Researcher: The target is the EndoU domain-containing protein from Moraxella bovoculi, and the binder is a nanobody, with both chains numbered sequentially.
Target sequence: MSSHIFYLFPEDWSDEKIINATIQVGNTRSIATRPRDNATLHQFQIDGINIEVIKIGDNVTSSYPCGNNCTSLEDFIK
Starting nanobody: DVQLVESGGGLVQPGGSLRLSCAASESLSSIDNVAWYRQGPGEQRELVAVISLQGVKWYADSVKGRFTISRDNAKNMVYLLMSNLRPEDTAVYYCNRDGYRPWGQGTQVTVSS

A model of the two together, with the target as the first chain:
């Protein structure tokens, strides 16, 4: 059973591709750090898909294709 | 070609802990992502956890908070520390580089009261 996060990615992306893309985005320099829990925001395009990843420390907590609606730095740090 | 060999499986009671090991035949620093998979009786193989060369980690929802993946590049080892084990965790566990063939023999984990 895939999580609800995986069904938002293109249907032809395997679970491995989704996770590899997630990890690759999480390896990029963060664009913001949230003060209350030190979560970091990462955004990067993989194969034409804008992907947003949130980490706490080294652990990915969220990954999804955000399209034109990726979280802004201002909204993330509130 | 880097060979990855699983070990550390065994029989454990529910609520117990077990650490699996994944030994690389050459320098682990030449491999980016290493993943643990598992396959239970009559089930499809499923992805459990991934760790990148930089230490970024991902976990399947079913194991978050209970399993910890780590890598020790100096020892050419990747580990899966499994805590608070449940009967549903019973499976053959495999370590692999992004589903790269061929798969190893795996290591059996059995959680039974």
């Amino acid at each position: 059973m895939s999580s609800h996060i995986f069904y938002l990615f293109p249907e032809d992306w395997s679970d491995e591709k989704i996770i590899n893309a997630t990890i690759q985005v999480g390896n990029t320099r963060s664009i913001a750090t949230r003060p209350r829990d030190n979560a970091t925001l990462h955004q990067f395009q993989i194969d034409g898909i804008n992907i947003e990843v949130i980490k706490i420390g080294d652990n990915v907590t969220s990954s999804y294709p955000c399209g034109n609606n990726c979280t802004s730095l201002e909204d993330f740090i509130k | 070609d880097v060979q990855l060999v699983e070990s550390g499986g065994g029989l454990v009671q529910p609520g117990g802990s077990l650490r699996l090991s994944c030994a690389a035949s050459e320098s682990l620093s030449s491999i980016d992502n290493v993943a643990w998979y598992r396959q239970g009786p009559g089930e499809q193989r499923e992805l459990v956890a991934v760790i990148s060369l930089q230490g970024v980690k991902w976990y399947a929802d079913s194991v978050k908070g209970r399993f910890t993946i780590s890598r020790d590049n100096a020892k050419n080892m990747v580990y899966l520390l499994m805590s608070n084990l449940r009967p549903e965790d019973t499976a053959v566990y495999y370590c692999n580089r992004d589903g790269y063939r061929p798969w190893g023999q795996g290591t059996q984990v059995t959680v039974s009261s």
The structures and the binding outcomes discussed here are all computed; no laboratory affinity measurement supports them.

Researcher: The first step is S52R, in the binder's CDR2. What does it do?

Modeller: It ranks far lower, so the start remains the running best. S52 sits lightly beside the target's I23 and N27. With R52, the model no longer settles on a convincing bound arrangement. Perhaps a long, charged side chain is too much for this spot.

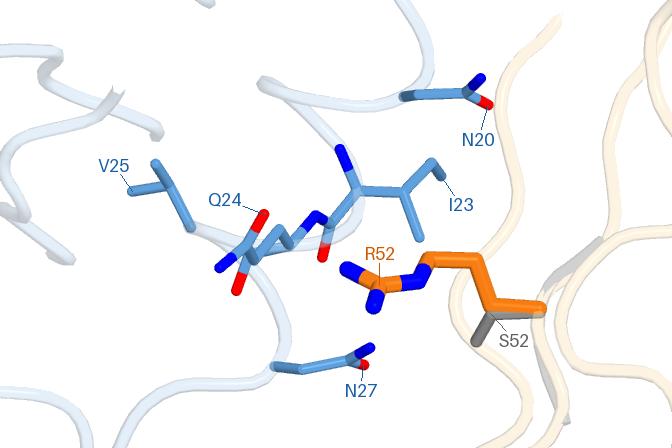
S52R laid onto the earlier design's pose, with the old side chain gray, the new one orange and target residues including I23 and N27 blue. Only one of the repeated predictions is pictured each time, with dashes for its possible hydrogen bonds; a bond that most other predictions lack is treated as absent in the text.

Researcher: Next, from the same start, N33S in CDR1 comes together with W58M in CDR2. How does the pair fare?

Modeller: The predicted effect is strongly negative, and neither mutation is kept. N33 hydrogen-bonds to the target's N20, while W58 lies against its F6 and I19. The double mutant has no reliable modelled pose. Losing the broad aromatic surface of W58 may matter, but the step can't separate the two changes.

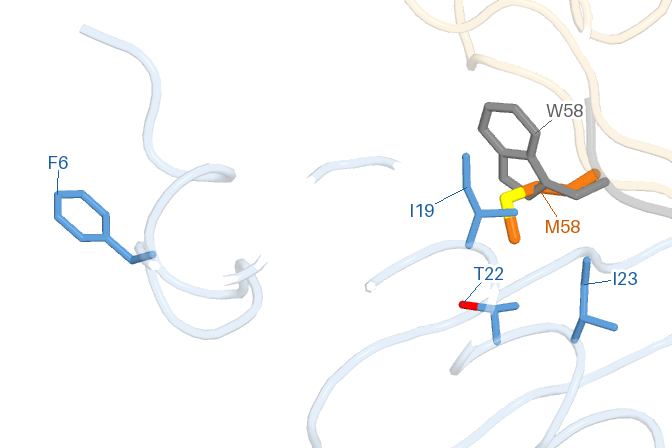
W58M beside the target's F6, I19, T22 and I23.

Researcher: Then Q54N in CDR2 is joined by D98T in CDR3. Better or worse?

Modeller: This pair is predicted to improve binding, and both mutations carry forward. Q54 hydrogen-bonds to the target's N27 and packs against it; N54 keeps only a slight contact. D98 has little contact with E16 and N20, whereas T98 hydrogen-bonds to N20. Removing a negative charge near the target's E16 may help, though the gain belongs to the pair.

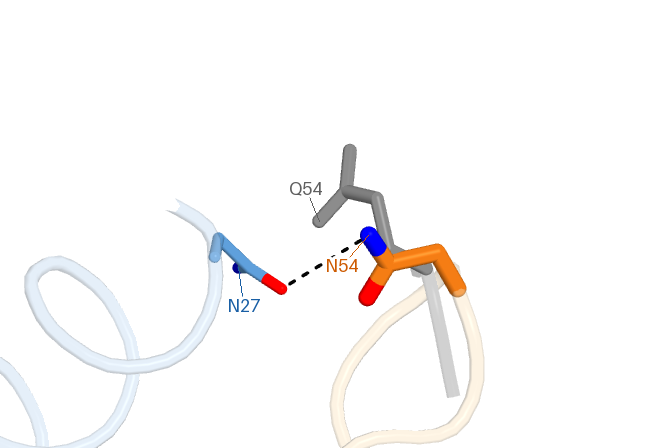
Q54N beside the target's N27.

Researcher: On that new running best, N54H is paired with G99F, in CDR2 and CDR3. What changes?

Modeller: The ranking hardly moves, so neither mutation is adopted. H54 touches N27 as lightly as N54 did. F99 does far more than G99: its backbone hydrogen-bonds to the target's E16, and it packs against E16, K17 and N20. An aromatic ring among such polar neighbours may gain little, despite the added contact.

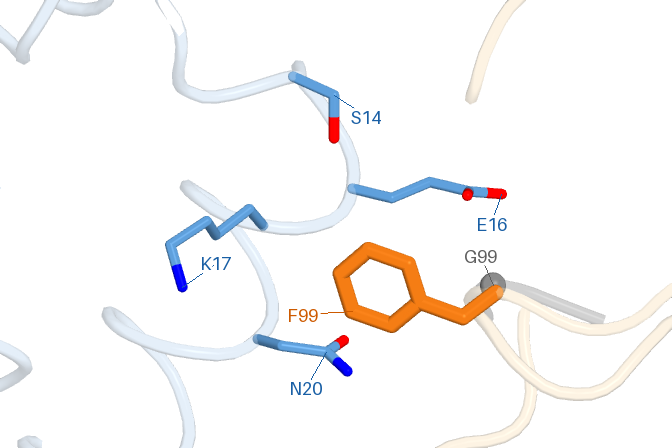
G99F near the target's S14, E16, K17 and N20.

Researcher: What about G55H in CDR2 with T98H in CDR3?

Modeller: The modelled interface deteriorates, and the running best stands. H55 stays only lightly in touch with the target's D58, as G55 was. H98 keeps the hydrogen bond to N20 and adds packing on E16 and I19. However, binder residue Y37 loses its hydrogen bond and packing with E16, and L47 loses its packing on D15. The bulkier H98 may disturb these neighbours, but G55H could contribute too.

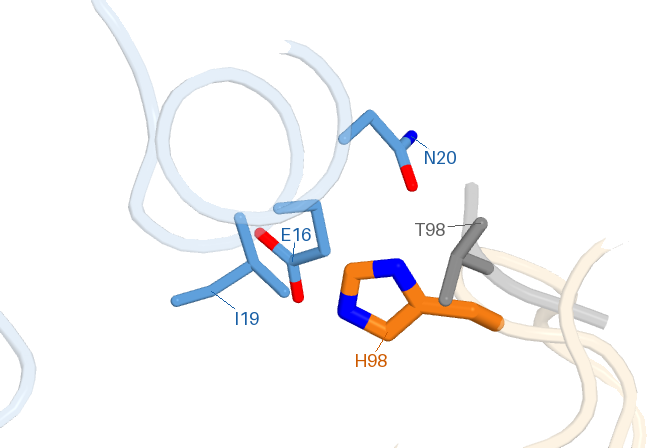
T98H near the target's E16, I19 and N20.

Researcher: T98H returns, this time with Y59M in CDR2. Does the new partner change the result?

Modeller: No, this combination also ranks lower and is dropped. Y59 brushes the target's N59, while M59 has no steady contact at all. H98 again bonds to N20 and packs on E16 and I19, yet Y37 and L47 lose packing, and binder K57 loses its salt bridge with D58. Both T98H designs are predicted to be weaker, which casts suspicion on histidine here, but each carried a second mutation.

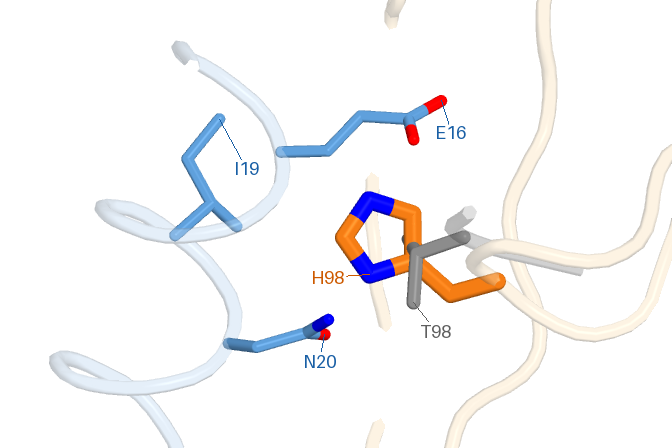
T98H, from the design that also carries Y59M, near the target's E16, I19 and N20.

Researcher: Now two CDR2 changes together, S52M and G55K. Where does this land?

Modeller: Far below the running best, which is unchanged. S52 lies lightly against I23 and N27, and G55 against D58. With M52 and K55 in place, the model finds no dependable way to dock the nanobody. K55 might have been expected to suit the negative D58, so the larger, nonpolar M52 is a plausible culprit, not a proven one.

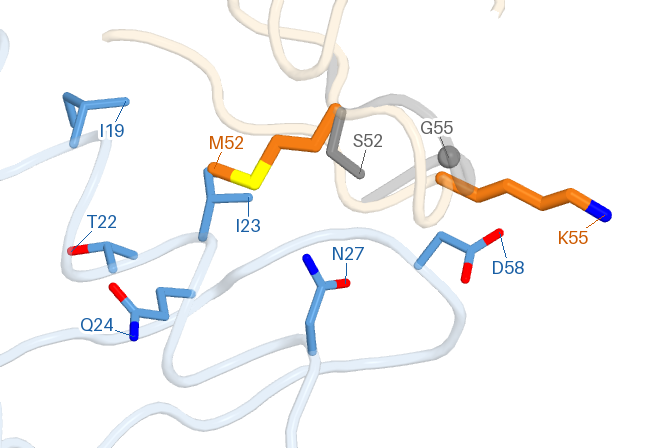
S52M and G55K laid onto the earlier design's pose, near target residues including I23, N27 and D58.

Researcher: S52A is tried alone. Is a smaller side chain tolerated?

Modeller: It isn't: the mutation is predicted to impair binding severely, and S52 stays. A52 is smaller than serine, yet the bound pose is again lost. Bulk can't be the whole story at this position, and the missing hydroxyl may count. Still, S52's light contacts with I23 and N27 don't fully explain so large a drop.

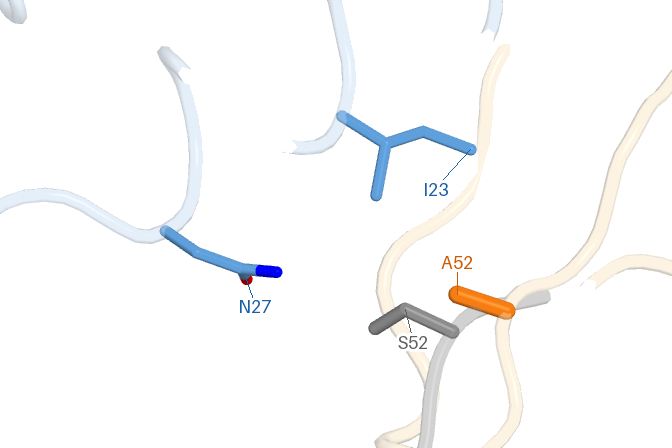
S52A beside the target's I23 and N27.

Researcher: The next step combines N54Q in CDR2 with G99E in CDR3. What is the verdict?

Modeller: The predicted effect is positive, and both mutations join the running best. Q54 regains a hydrogen bond and packing with N27. E99 hydrogen-bonds to N20, packs on E16 and bonds to E16 through its own backbone. Binder R101 also gains a salt bridge with E16. Polar side chains seem to suit this polar stretch of target, though the step doesn't show which mutation matters more.

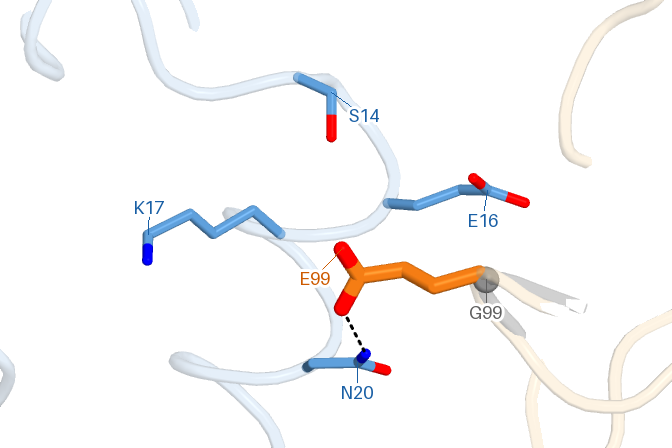
G99E near the target's S14, E16, K17 and N20.

Researcher: V50L and V56R, both in CDR2, are introduced together. How do they do?

Modeller: They rank far lower and are discarded. V50 packs on the target's I19, and V56 on I23, N27 and K55. The double mutant gives no trustworthy pose. A positive R56 close to the target's positive K55 is one likely problem, but V50L can't be cleared.

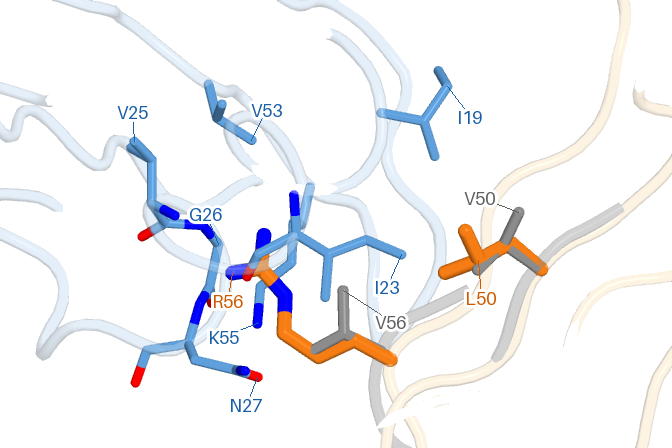
V56R and V50L laid onto the earlier design's pose, near target residues including I19, I23, N27 and K55.

Researcher: Larger aromatics come next: N33Y in CDR1 with V50W in CDR2. Do they help?

Modeller: The predicted ranking is essentially level, so the running best is kept. N33's hydrogen bond to N20 disappears, while Y33 packs on E16, I19 and I23, and W50 spreads over I19, T22 and I23. The nanobody also shifts its pose, and Y37 exchanges its contacts with E16 for a hydrogen bond to D15. Extra nonpolar contact may be offsetting the lost polar ones.

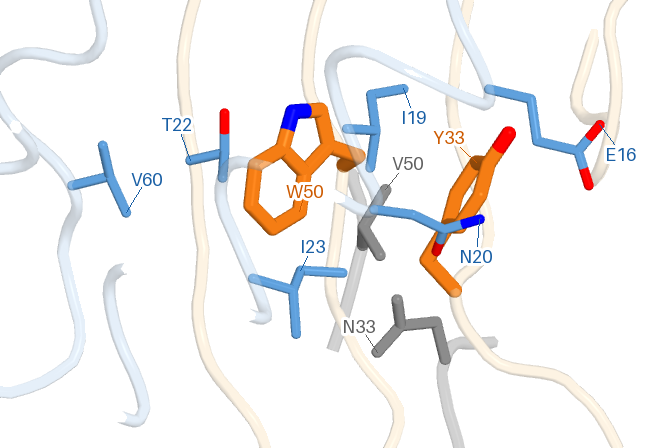
V50W and N33Y near the target's E16, I19, N20, T22, I23 and V60.

Researcher: V56Y is tested by itself in CDR2. What happens?

Modeller: The modelled interface deteriorates badly, and V56 remains. The valine packs on I23, N27 and K55; with Y56, no believable complex emerges. Since this is a lone change, the loss is its own. Tyrosine is probably too large for the space valine fills.

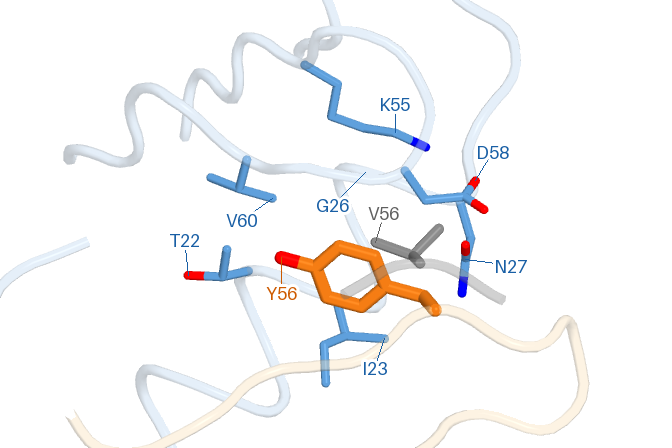
V56Y near target residues including I23, N27 and K55.

Researcher: And G55R alone, also in CDR2?

Modeller: It makes no real difference to the ranking and isn't carried forward. R55 touches D58 only lightly, just as G55 does, and V56 loses its packing on N27. An arginine could in principle pair with the negative D58, but no salt bridge appears, which may be why nothing is gained.

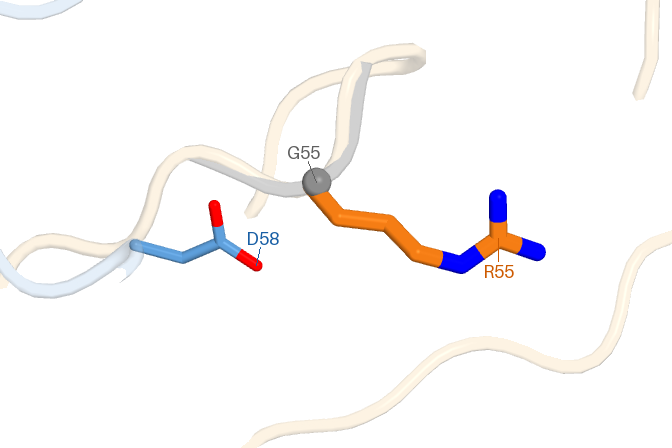
G55R beside the target's D58.

Researcher: Position 56 comes up again, with V56T as the only change. Which way does it go?

Modeller: It ranks higher and becomes part of the running best. T56 still packs on I23 and K55, now reaches G26, and hydrogen-bonds to N27 and K55. Threonine is close to valine in size but brings a hydroxyl, which probably explains the gain. There are costs: Q54 loses its hydrogen bond to N27, and E99 now sits close to the like-charged E16.

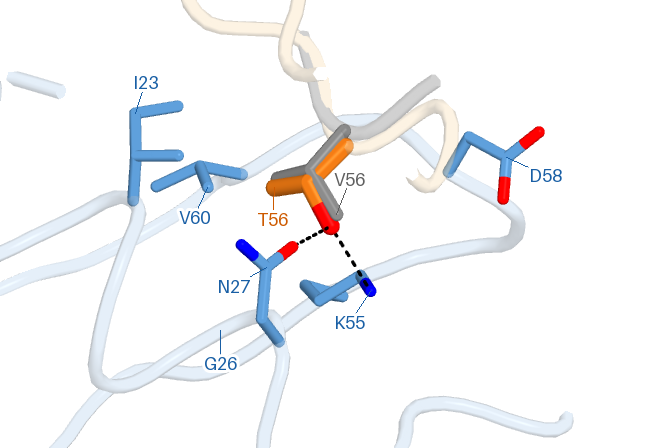
V56T near target residues including I23, G26, N27 and K55.

Researcher: S52I in CDR2 is now paired with E99Y in CDR3. What is the result?

Modeller: A steep predicted loss, so neither is retained. In the running best, S52 hydrogen-bonds to N27, while E99 bonds to N20 and, through its backbone, to E16. The variant has no pose the model can stand behind. I52 can't replace serine's side-chain hydrogen bond, which may be part of the reason; the share due to E99Y is unknown.

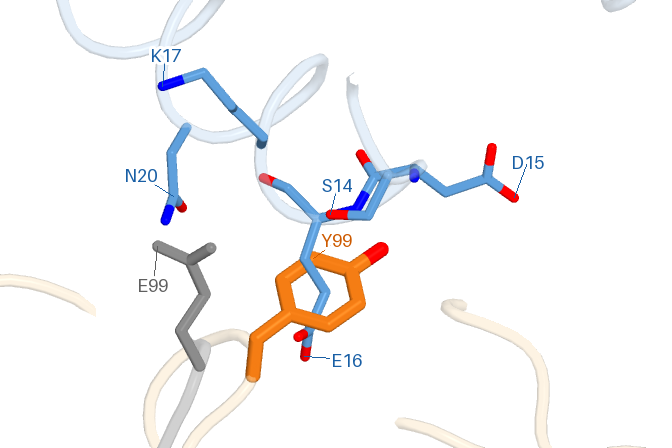
E99Y laid onto the earlier design's pose, near target residues including E16, K17 and N20.

Researcher: G55R is back, now with T98V in CDR3. Does the pair shift anything?

Modeller: Hardly: it ranks about level, and the running best stands. V98 loses threonine's hydrogen bond to N20 but packs on N20 and E16. N33 gains packing on I23, and the close like charges of E99 and E16 move apart, while K57 loses its salt bridge with D58. Gains and losses may simply cancel.

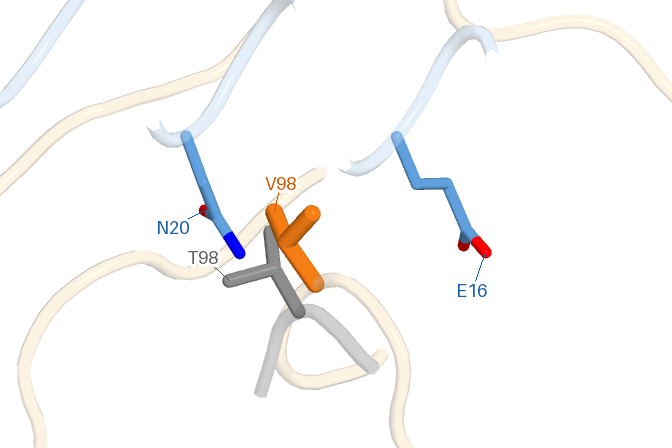
T98V beside the target's E16 and N20.

Researcher: V50L and S52I are combined in CDR2. What do the predictions say?

Modeller: They put the pair far below the running best, and both mutations are rejected. V50's packing on I19 and S52's hydrogen bond to N27 are no longer supported by any confident model. Leucine is still nonpolar, so polarity can't be the trouble at 50; the loss of the polar S52 is an easier suspect, though not isolated.

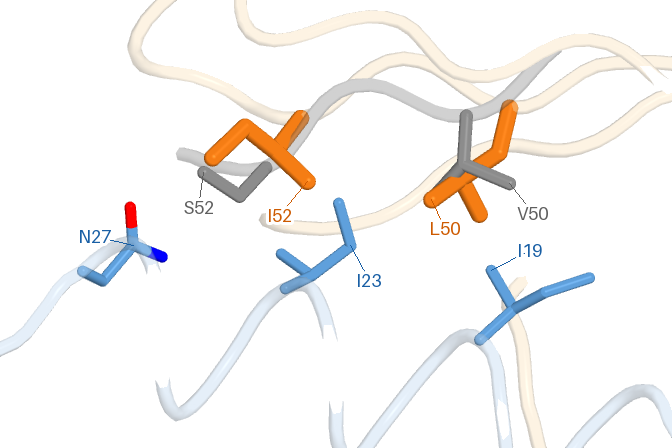
V50L and S52I near the target's I19, I23 and N27.

Researcher: Next is T56I with Y59N, again in CDR2. How does it compare?

Modeller: It is predicted to impair binding greatly, and T56 and Y59 stay. I56 packs on I23 and N27 but forfeits threonine's hydrogen bonds to N27 and K55. N59 has no steady contact with the target. S52's bond to N27 and K57's salt bridge with D58 go as well. Losing the hydroxyl at 56 fits the earlier gain from V56T, but Y59N may share the blame.

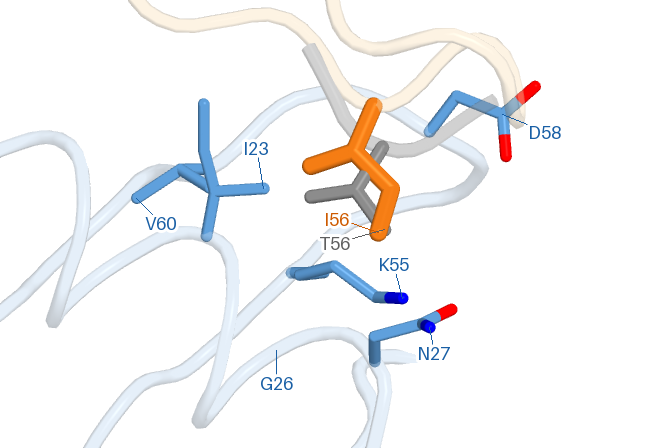
T56I near target residues including I23, N27 and K55.

Researcher: The last step pairs S52N with Y59L. Does a polar residue work at 52?

Modeller: Not in this pairing, which ranks far lower and leaves the running best untouched. N52 packs on I23 but lacks serine's hydrogen bond to N27. L59 only grazes N59, as Y59 did. Q54 regains its bond to N27, yet L47 loses packing on D15 and E16, and T56 on K55. Asparagine's polarity may not make up for its extra size.

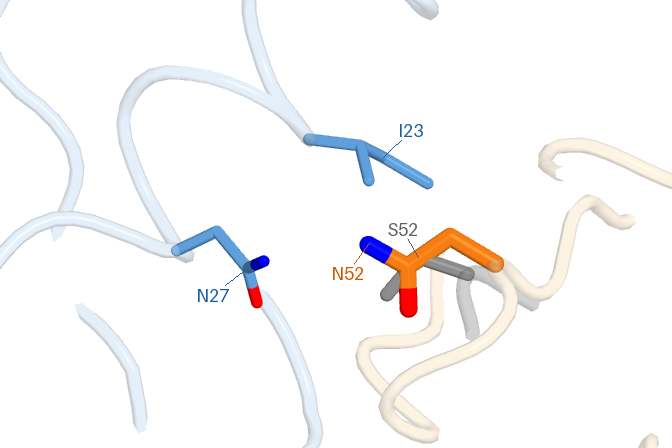
S52N beside the target's I23 and N27.

Researcher: Which design finishes on top, then?

Modeller: The one reached with V56T, which is predicted to rank far above the start. It differs by D98T, G99E and V56T; position 54 is back to its original Q.
Final nanobody: DVQLVESGGGLVQPGGSLRLSCAASESLSSIDNVAWYRQGPGEQRELVAVISLQGTKWYADSVKGRFTISRDNAKNMVYLLMSNLRPEDTAVYYCNRTEYRPWGQGTQVTVSS

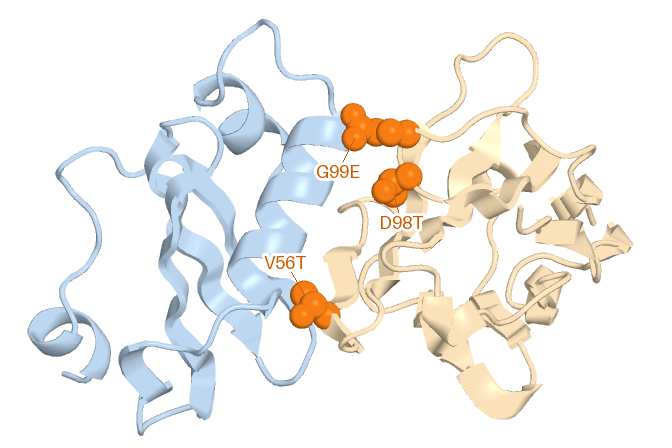
The whole final complex, with the target pale blue, the binder pale orange and the side chains that differ from the start shown as orange spheres.

Researcher: What does this target want from a binder?

Modeller: The predictions favor a CDR2 that fits closely along the target's I19, I23 and N27. At 52 they favor serine: every replacement tried, larger or smaller, ranks far lower, although only S52R and S52A were tested alone. At 56 the best choice is small, branched and able to hydrogen-bond. Threonine beats valine there, while tyrosine fails on its own and arginine and isoleucine fail in pairs.

V50 and W58 supply nonpolar packing around I19. W50 is tolerated alongside Y33, but V50L appears only in failing pairs, and W58M in another. K57 pairs with the target's D58, and N33 with N20, though neither contact is indispensable in every model that ranks level. Position 55 gains nothing from arginine.

In CDR3, polar side chains that reach N20 are favored: T98 and E99 both arrived in improving pairs, so their separate worth is unsettled. Valine at 98 looks roughly neutral, and histidine is doubtful. E99 also lies near the like-charged E16, a possible weakness. Above all, avoid altering S52 or putting bulk at 56, and don't take added contacts as proof of a better predicted binder.